# Shaping a minibinder against glucose-inhibited division protein B

This site on glucose-inhibited division protein B from Mycoplasmopsis felis poses a mixed chemical problem. Its strands, helices and loops place hydrophobic side chains beside charged ones and polar backbone groups, so a binder has to cover greasy surface while compensating any polar atoms it takes out of water. All structures and binding effects described here are computed, and none has been measured.

Target sequence: MNKNQKVVYELCLKNNWNYEKLEKYVELIEEKNKVMNLTGFSGDKLWGDRILESLNFMKTIINDQNHIKFLDIGSGVGFPSLPYFIANPNFELDIFEPLQKRVNFLNLVKETLNLKILISIKKEWKKKKTKIFMI

Starting minibinder, 92 residues: AEFTVLRIRDDGSADVIATLRDSDGRIVLENMRLPLDQTPDEQRAAALSSLLGRPVEPGELPEDEIDTGDPDLDRQLIAAINEAPAVAAALR

Backbone model:
Amino acid sequence: MNKNQKVVYELCLKNNWNYEKLEKYVELIEEKNKVMNLTGFSGDKLWGDRILESLNFMKTIINDQNHIKFLDIGSGVGFPSLPYFIANPNFELDIFEPLQKRVNFLNLVKETLNLKILISIKKEWKKKKTKIFMI
Amino acid sequence: AEFTVLRIRDDGSADVIATLRDSDGRIVLENMRLPLDQTPDEQRAAALSSLLGRPVEPGELPEDEIDTGDPDLDRQLIAAINEAPAVAAALR
């Protein structure tokens, strides 16, 4: 187990967060990155510079509040919101990603991990008669 | 807008998150990648390009491209993009 992966694992144990789903999420990123060039991060840098960083950022923003709703715009493969939602889905999350291949990846994650999130793309912003439902 | 700098990459760009609120009370996270060693027009274009998912020419106005259907969110997104040069200058 890599250094940063172990830190994430121990953080999940401490907080009763779902490490197994996070591990699957990282596996999906690394597998699809081989063919789609989704991110420049791999291995322990992915665990540290993206997963752990995202968990720490979101924990600071949430600051033990309840019933929070988030909209994450331009997240790419789901950073920073998705790692925390996967580990601890005690908030509402919508993701707005303008690139179709990244939306396709996010939908794969949503389906594989059975996540209750809304994923939208930018073209829906420009359709005024329909965008009321998609902010 | 509140800006959080996540990292400075080896290529001299920064990953930055602007934290906003929409009219429904959602916390909105706007992800940006800002080149630190370019002109203000290029930095605004990079921020807008991140939001739109397409290349943006320096000098394009964010107010012409942003229409989420929430005027308060639109104003905040535009303001965050226009603040990008100041954020980049603080990091240099």

In the starting model, the binder's third strand pairs with the backbone of target K69, L71 and I73. Its first two strands face the helical surface bearing target E53 and F57. Every mutation is made in the binder, on the current lead, meaning the best design so far.

## 1. G53→M

With the starting design as the baseline, G53→M lowers predicted affinity. This loop glycine only grazes target P98 and L99, whereas methionine settles against both. The added contact doesn't explain the loss, though the loop may need glycine's backbone freedom. The starting design remains the current lead.

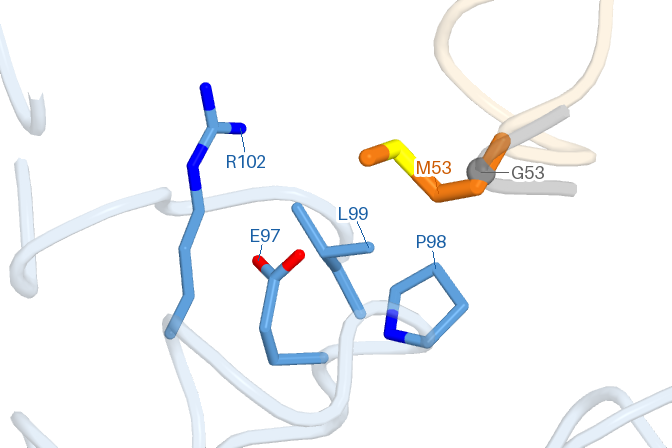
G53→M near target P98 and L99, with the old residue in gray, the new one in orange and the target's residues in blue. Throughout, dashed lines are the polar contacts of just the one model drawn; the discussion ignores those that don't recur across predictions.

## 2. L29→R

The L29→R mutant is predicted to bind far less tightly than the current lead. Binder L29, on the third strand, nestles against target F57, F70 and D72 while its backbone pairs with target L71 and I73. With arginine, the binder can't be placed reliably, probably because a charge is costly to bury in this largely hydrophobic spot. Leucine stays.

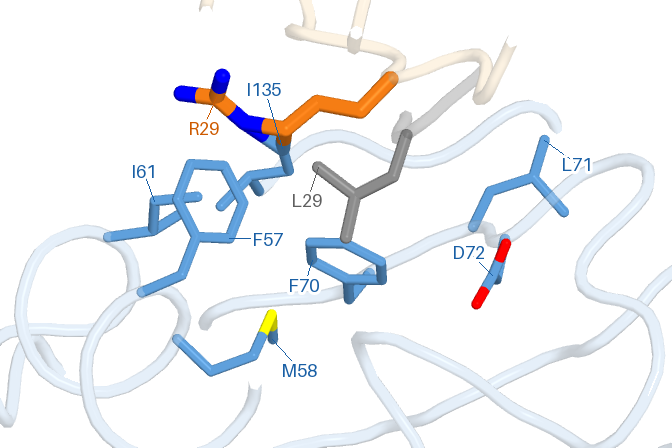
L29→R among target F57, M58, I61, F70 and D72.

## 3. R7→Y

If R7→Y is made, binding is expected to be poorer. On the first strand, binder R7 forms a salt bridge with target E53 and a hydrogen bond to the backbone of target D49, despite the like charge of target R50 nearby. Tyrosine keeps only arginine's contact with target F41. Binder N31 also loses hydrogen bonds to target D72 and I73, and a new one between binder L51 and target K122 apparently can't compensate. The mutation is dropped.

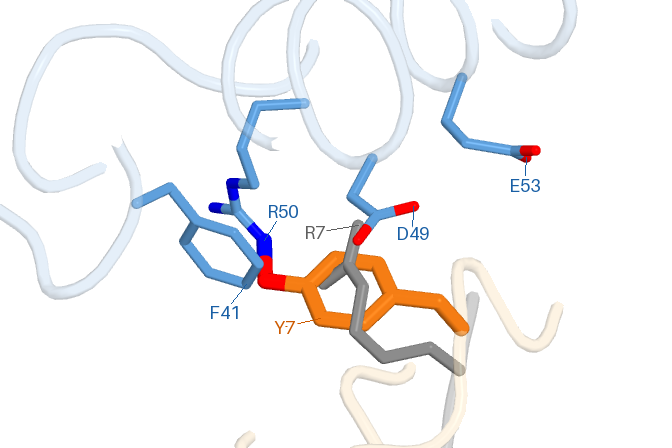
R7→Y beside target F41, D49, R50 and E53.

## 4. I27→D/V28→M

Under I27→D/V28→M, the modelled interface becomes much weaker. Both positions lie on the pairing strand, where I27 contacts target I61, I68 and F70, and V28 contacts target L71 and I73. The mutant has no trustworthy binding geometry. A carboxylate among those hydrophobic residues is the obvious suspect, but methionine's share can't be separated out. Neither is kept.

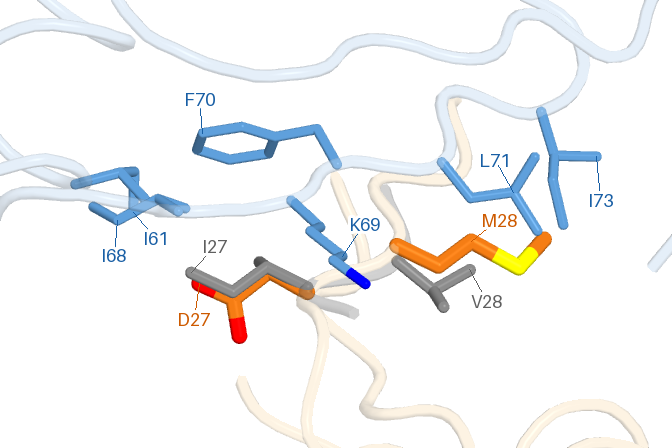
I27→D/V28→M laid onto the earlier pose, near target I61, I68, F70, L71 and I73.

## 5. R7→Q

With R7→Q, binding is expected to decrease relative to the current lead. Glutamine rests against target F41 and R50 and removes the close pairing of positive charges. It also gives up the salt bridge to target E53 and the hydrogen bond to target D49, which seem to be worth more than the repulsion costs. Arginine stays.

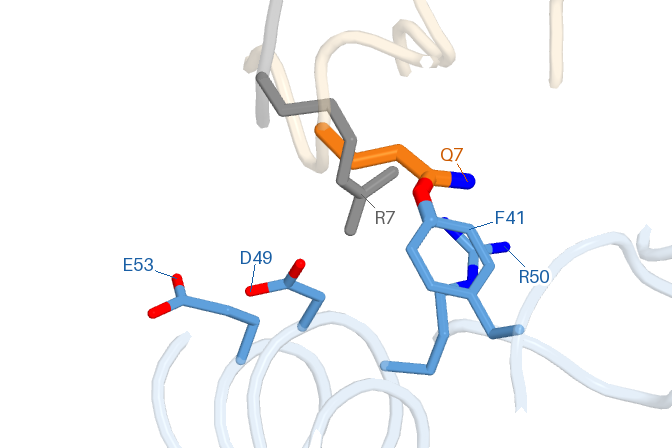
R7→Q with target F41, D49, R50 and E53.

## 6. T19→R/D70→N

Measured against the current lead in the model, T19→R/D70→N raises predicted affinity. On the second strand, T19 hardly reaches target F57 and I61, while arginine lies against that isoleucine, plausibly using the hydrocarbon part of its long side chain. Binder position 70, in a loop, makes no lasting target contact before or after. Both mutations make the binder's net charge less negative, and neither can take sole credit. Both are carried forward in the new lead.

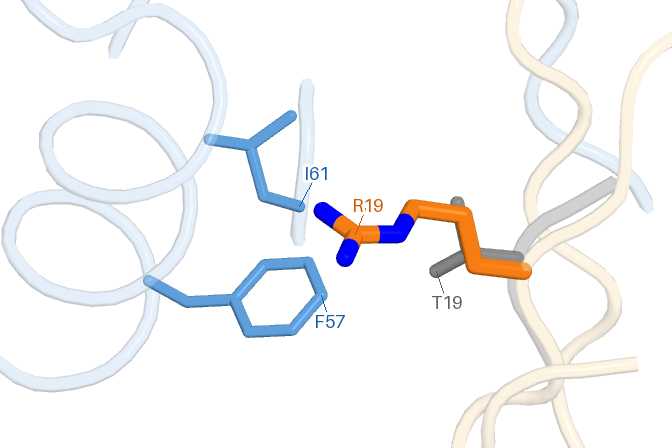
T19→R next to target F57 and I61.

## 7. R26→M/L73→N

The R26→M/L73→N mutant is predicted to bind less tightly than the current lead. On the third strand, methionine keeps contact with target K69 and L71 and adds target F70, but it can't replace arginine's salt bridge to target D94. Binder position 73, in the second helix, only brushes target L71 either way. The lost ion pair may be responsible, as may asparagine's poor fit to helices. The lead is unchanged.

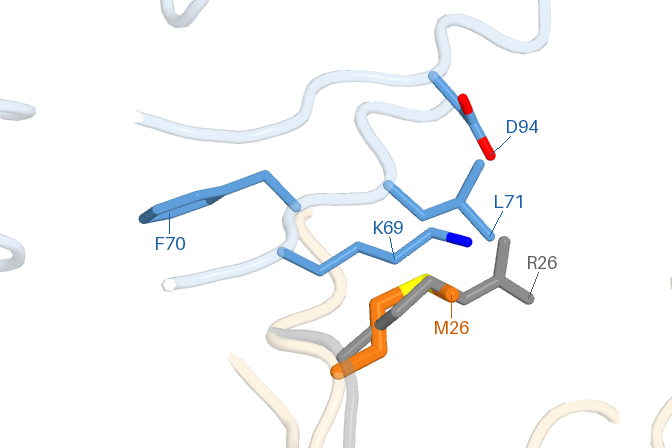
R26→M near target K69, F70, L71 and D94.

## 8. R7→A

If R7→A is made, computed binding is poorer. In the current lead, this arginine forms salt bridges with target D49 and E53 alongside its hydrogen bond to the target backbone. Alanine touches only target F41, and the bridge from binder E65 to target K122 also disappears. Aromatic, amide and small replacements all preserve the phenylalanine contact yet fall short, which points to arginine's polar interactions. R7 is retained.

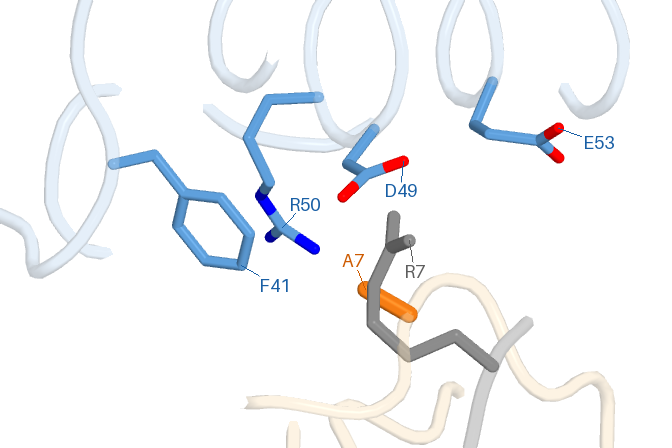
R7→A facing target F41, D49, R50 and E53.

## 9. E30→F

Under E30→F, the interface is predicted to become stronger. The glutamate on the third strand scarcely meets target I73, whereas phenylalanine packs against it. An aromatic ring suits both a strand and a hydrophobic neighbour, which likely outweighs the lost contact between binder D67 and target K126. E30→F joins T19→R and D70→N in the current lead.

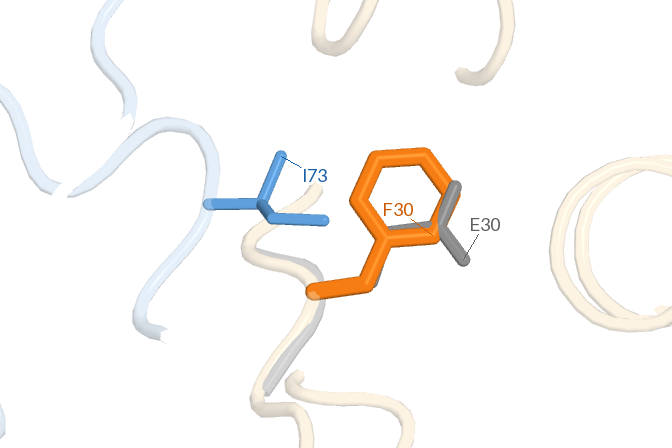
E30→F beside target I73.

## 10. N31→Q

Once N31→Q is in place, binding is expected to decrease. The side chain of binder N31, on the third strand, hydrogen bonds to target D72 and the backbone of target I73. Glutamine preserves the strand pairing but trades those bonds for one to the backbone of target F79. Its extra methylene seems to carry the amide past its better partners, so asparagine stays.

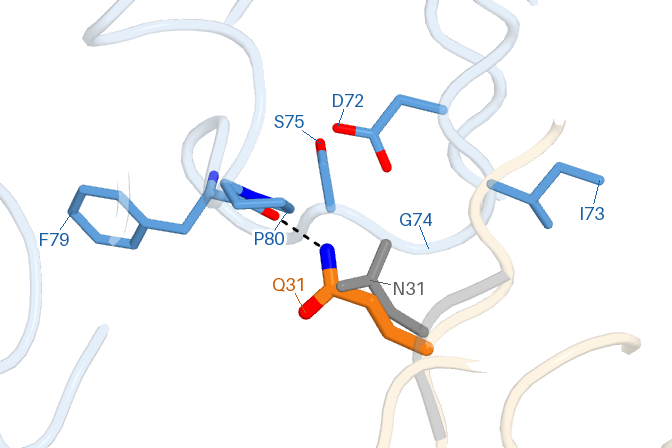
N31→Q among target D72, I73, G74 and F79.

## 11. R19→P/V28→F

With the current lead as the baseline, R19→P/V28→F sharply lowers predicted affinity. Proline loses the contact with target I61 and, lacking a backbone NH, may distort the second strand. Phenylalanine still meets target L71 and I73, but its bulk may displace neighbours: binder R26 loses its bridge to target D94, and binder L77 leaves target I73. Either mutation could be to blame, and both are dropped.

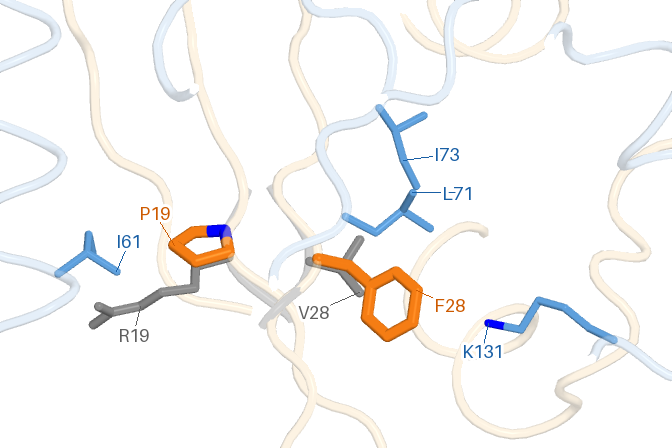
R19→P/V28→F with target I61, L71, I73 and K131.

## 12. N31→A

The N31→A mutant is predicted to bind far less tightly than the current lead. Backbone pairing with target I73 survives, but the side-chain hydrogen bonds and the contact with target G74 vanish. Binder R7 gains a bridge to target D49 without rescuing the result. Since glutamine costs less, both having an amide and placing it precisely appear to matter. N31 is kept.

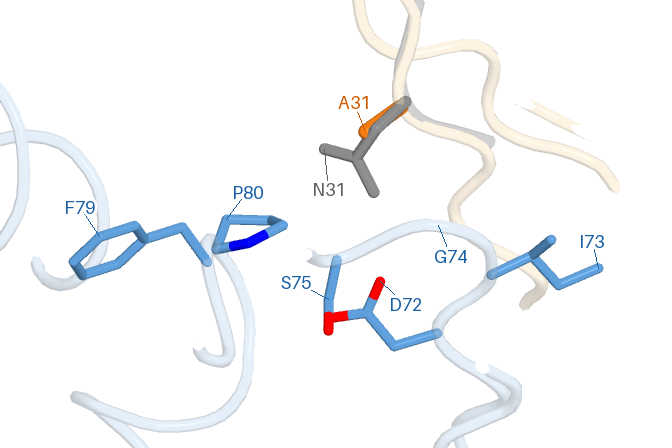
N31→A near target D72, I73, G74 and S75.

## 13. I17→F

If I17→F is made, binding is expected to be poorer. On the second strand, isoleucine touches both target F57 and P80, while phenylalanine keeps only the former. Other contacts change too, including loss of the bridge from binder R26 to target D94, suggesting that the larger ring disturbs how the sheet sits. Isoleucine stays.

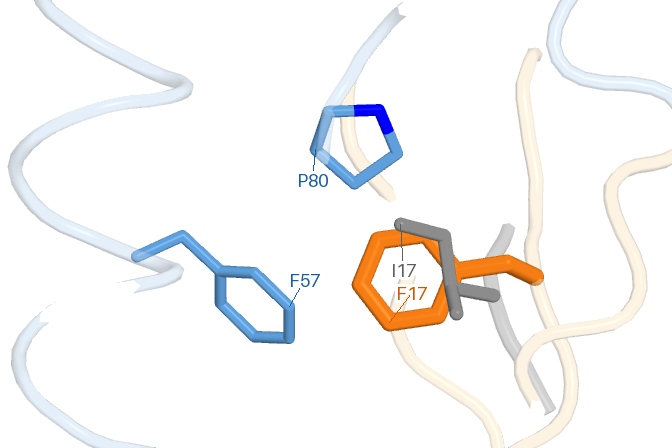
I17→F beside target F57 and P80.

## 14. L51→P/L73→P

Under L51→P/L73→P, the modelled interface becomes much weaker. Neither leucine does much directly: binder L51 skims target I73, F96 and P98, and binder L73 skims target L71. Yet the mutant can't be positioned with confidence. Each leucine sits in a binder helix, so the prolines probably damage the fold that supports the interface. The pair is discarded.

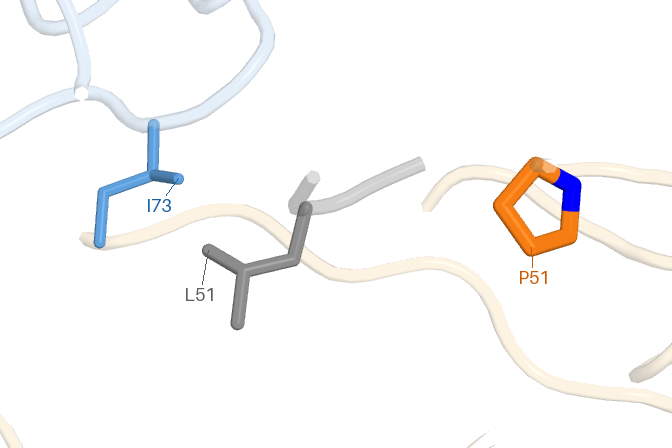
L51→P laid onto the earlier pose, near target I73.

## 15. R9→M/L73→H

With R9→M/L73→H, binding is expected to decrease relative to the current lead. Methionine on the first strand firms up a marginal contact with target F41, while histidine loses the faint touch on target L71. Elsewhere, binder L6 and R7 gain interactions, but binder R19 leaves target I61 and binder L29 leaves target F57. These mixed changes identify no single cause, and the lead stands.

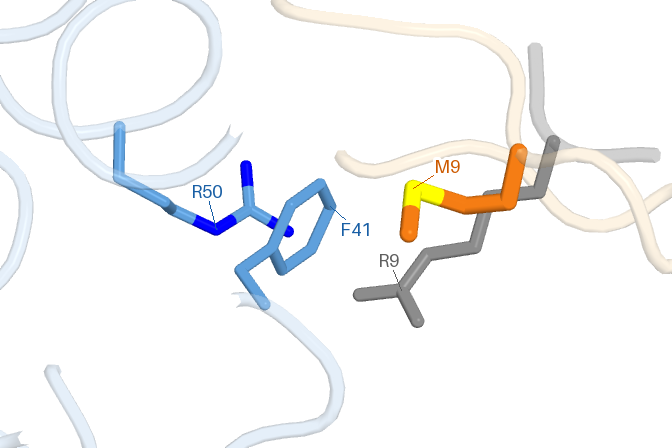
R9→M near target F41 and R50.

## 16. T4→V/I17→Y

Relative to the current lead, T4→V/I17→Y lowers predicted affinity. Valine on the first strand keeps threonine's contact with target F57, and tyrosine keeps isoleucine's with target F57 and P80, so the direct contacts don't explain the drop. Binder R19 does lose target I61 amid other rearrangements. Given I17→F, aromatic bulk is a plausible cause, though valine may contribute. Neither is adopted.

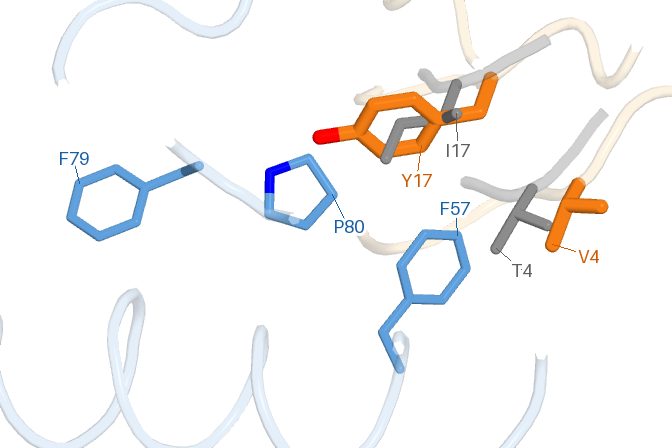
T4→V/I17→Y around target F57, F79 and P80.

## 17. I27→P/D67→L

The I27→P/D67→L mutant is predicted to bind far less tightly than the current lead. Proline still touches target I68 but loses target F70 and the backbone bonds to target K69 and L71, and the binder shifts position. In the binder loop, leucine merely swaps a glancing contact with target W125 for one with target F96. Broken strand pairing is the likeliest cause, although it isn't isolated here. Both mutations are dropped.

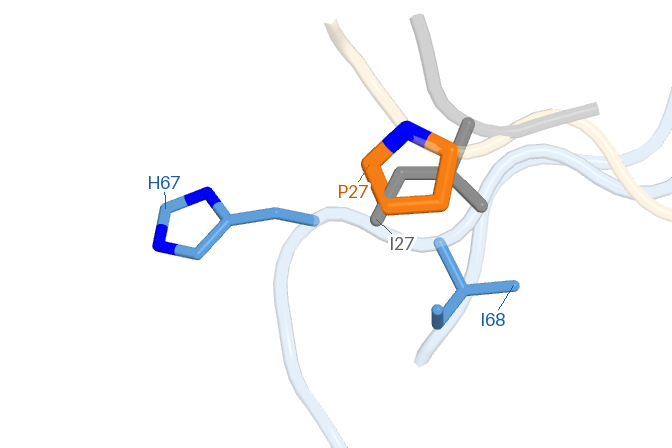
I27→P near target H67 and I68, with the old binder laid onto the new pose.

## 18. R19→Y/R26→P

If R19→Y/R26→P is made, computed binding is poorer. Tyrosine fails to hold arginine's contact with target I61. Proline sits against target K69, F70 and L71 but, like methionine earlier, forfeits the salt bridge to target D94. Either loss could matter, and the lead is unchanged.

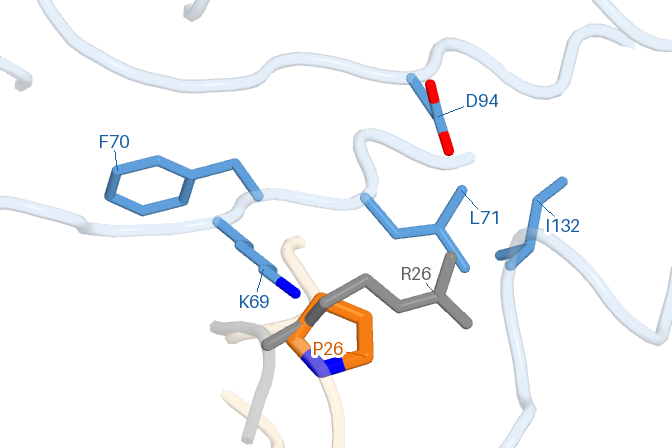
R26→P beside target K69, F70, L71 and D94.

## The best design and what the predictions favor

The best design carries T19→R/E30→F/D70→N. It is predicted to bind far better than the starting design, and its interface is modelled with confidence.

Final sequence: AEFTVLRIRDDGSADVIARLRDSDGRIVLFNMRLPLDQTPDEQRAAALSSLLGRPVEPGELPEDEIDTGNPDLDRQLIAAINEAPAVAAALR

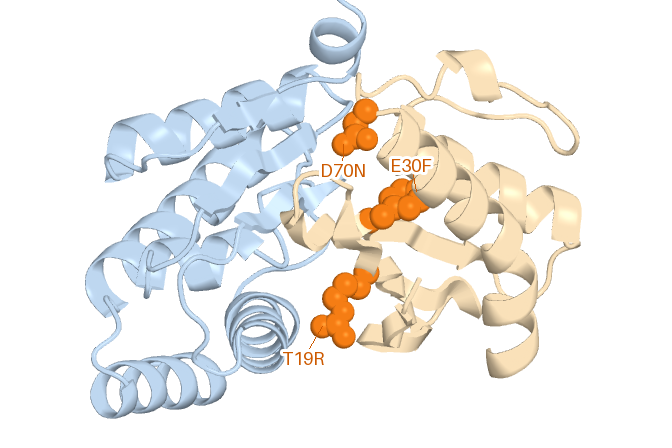
The final complex, with the target in pale blue, the binder in pale orange and the side chains that differ from the start as orange spheres.

The predictions favor an intact binder strand paired with target K69, L71 and I73. Along it, they favor aliphatic side chains at binder positions 27 to 29, phenylalanine at 30 against target I73, and asparagine at 31, whose short amide reaches target D72 and the adjacent backbone.

Around that strand, the preferred binder has arginine at 7 for target E53 and D49, and isoleucine rather than an aromatic ring at 17 for target F57 and P80. Arginine at 26 for target D94 and arginine at 19 for target I61 also look useful, although that evidence comes from paired mutations, and the gain with T19→R can't be separated from D70→N.

The models argue against charges facing the hydrophobic patch around target F70, prolines in the binder's strands or helices, and trading well-placed polar interactions for bulk. Extra contact alone, as with methionine at binder position 53, is no guarantee of better predicted binding.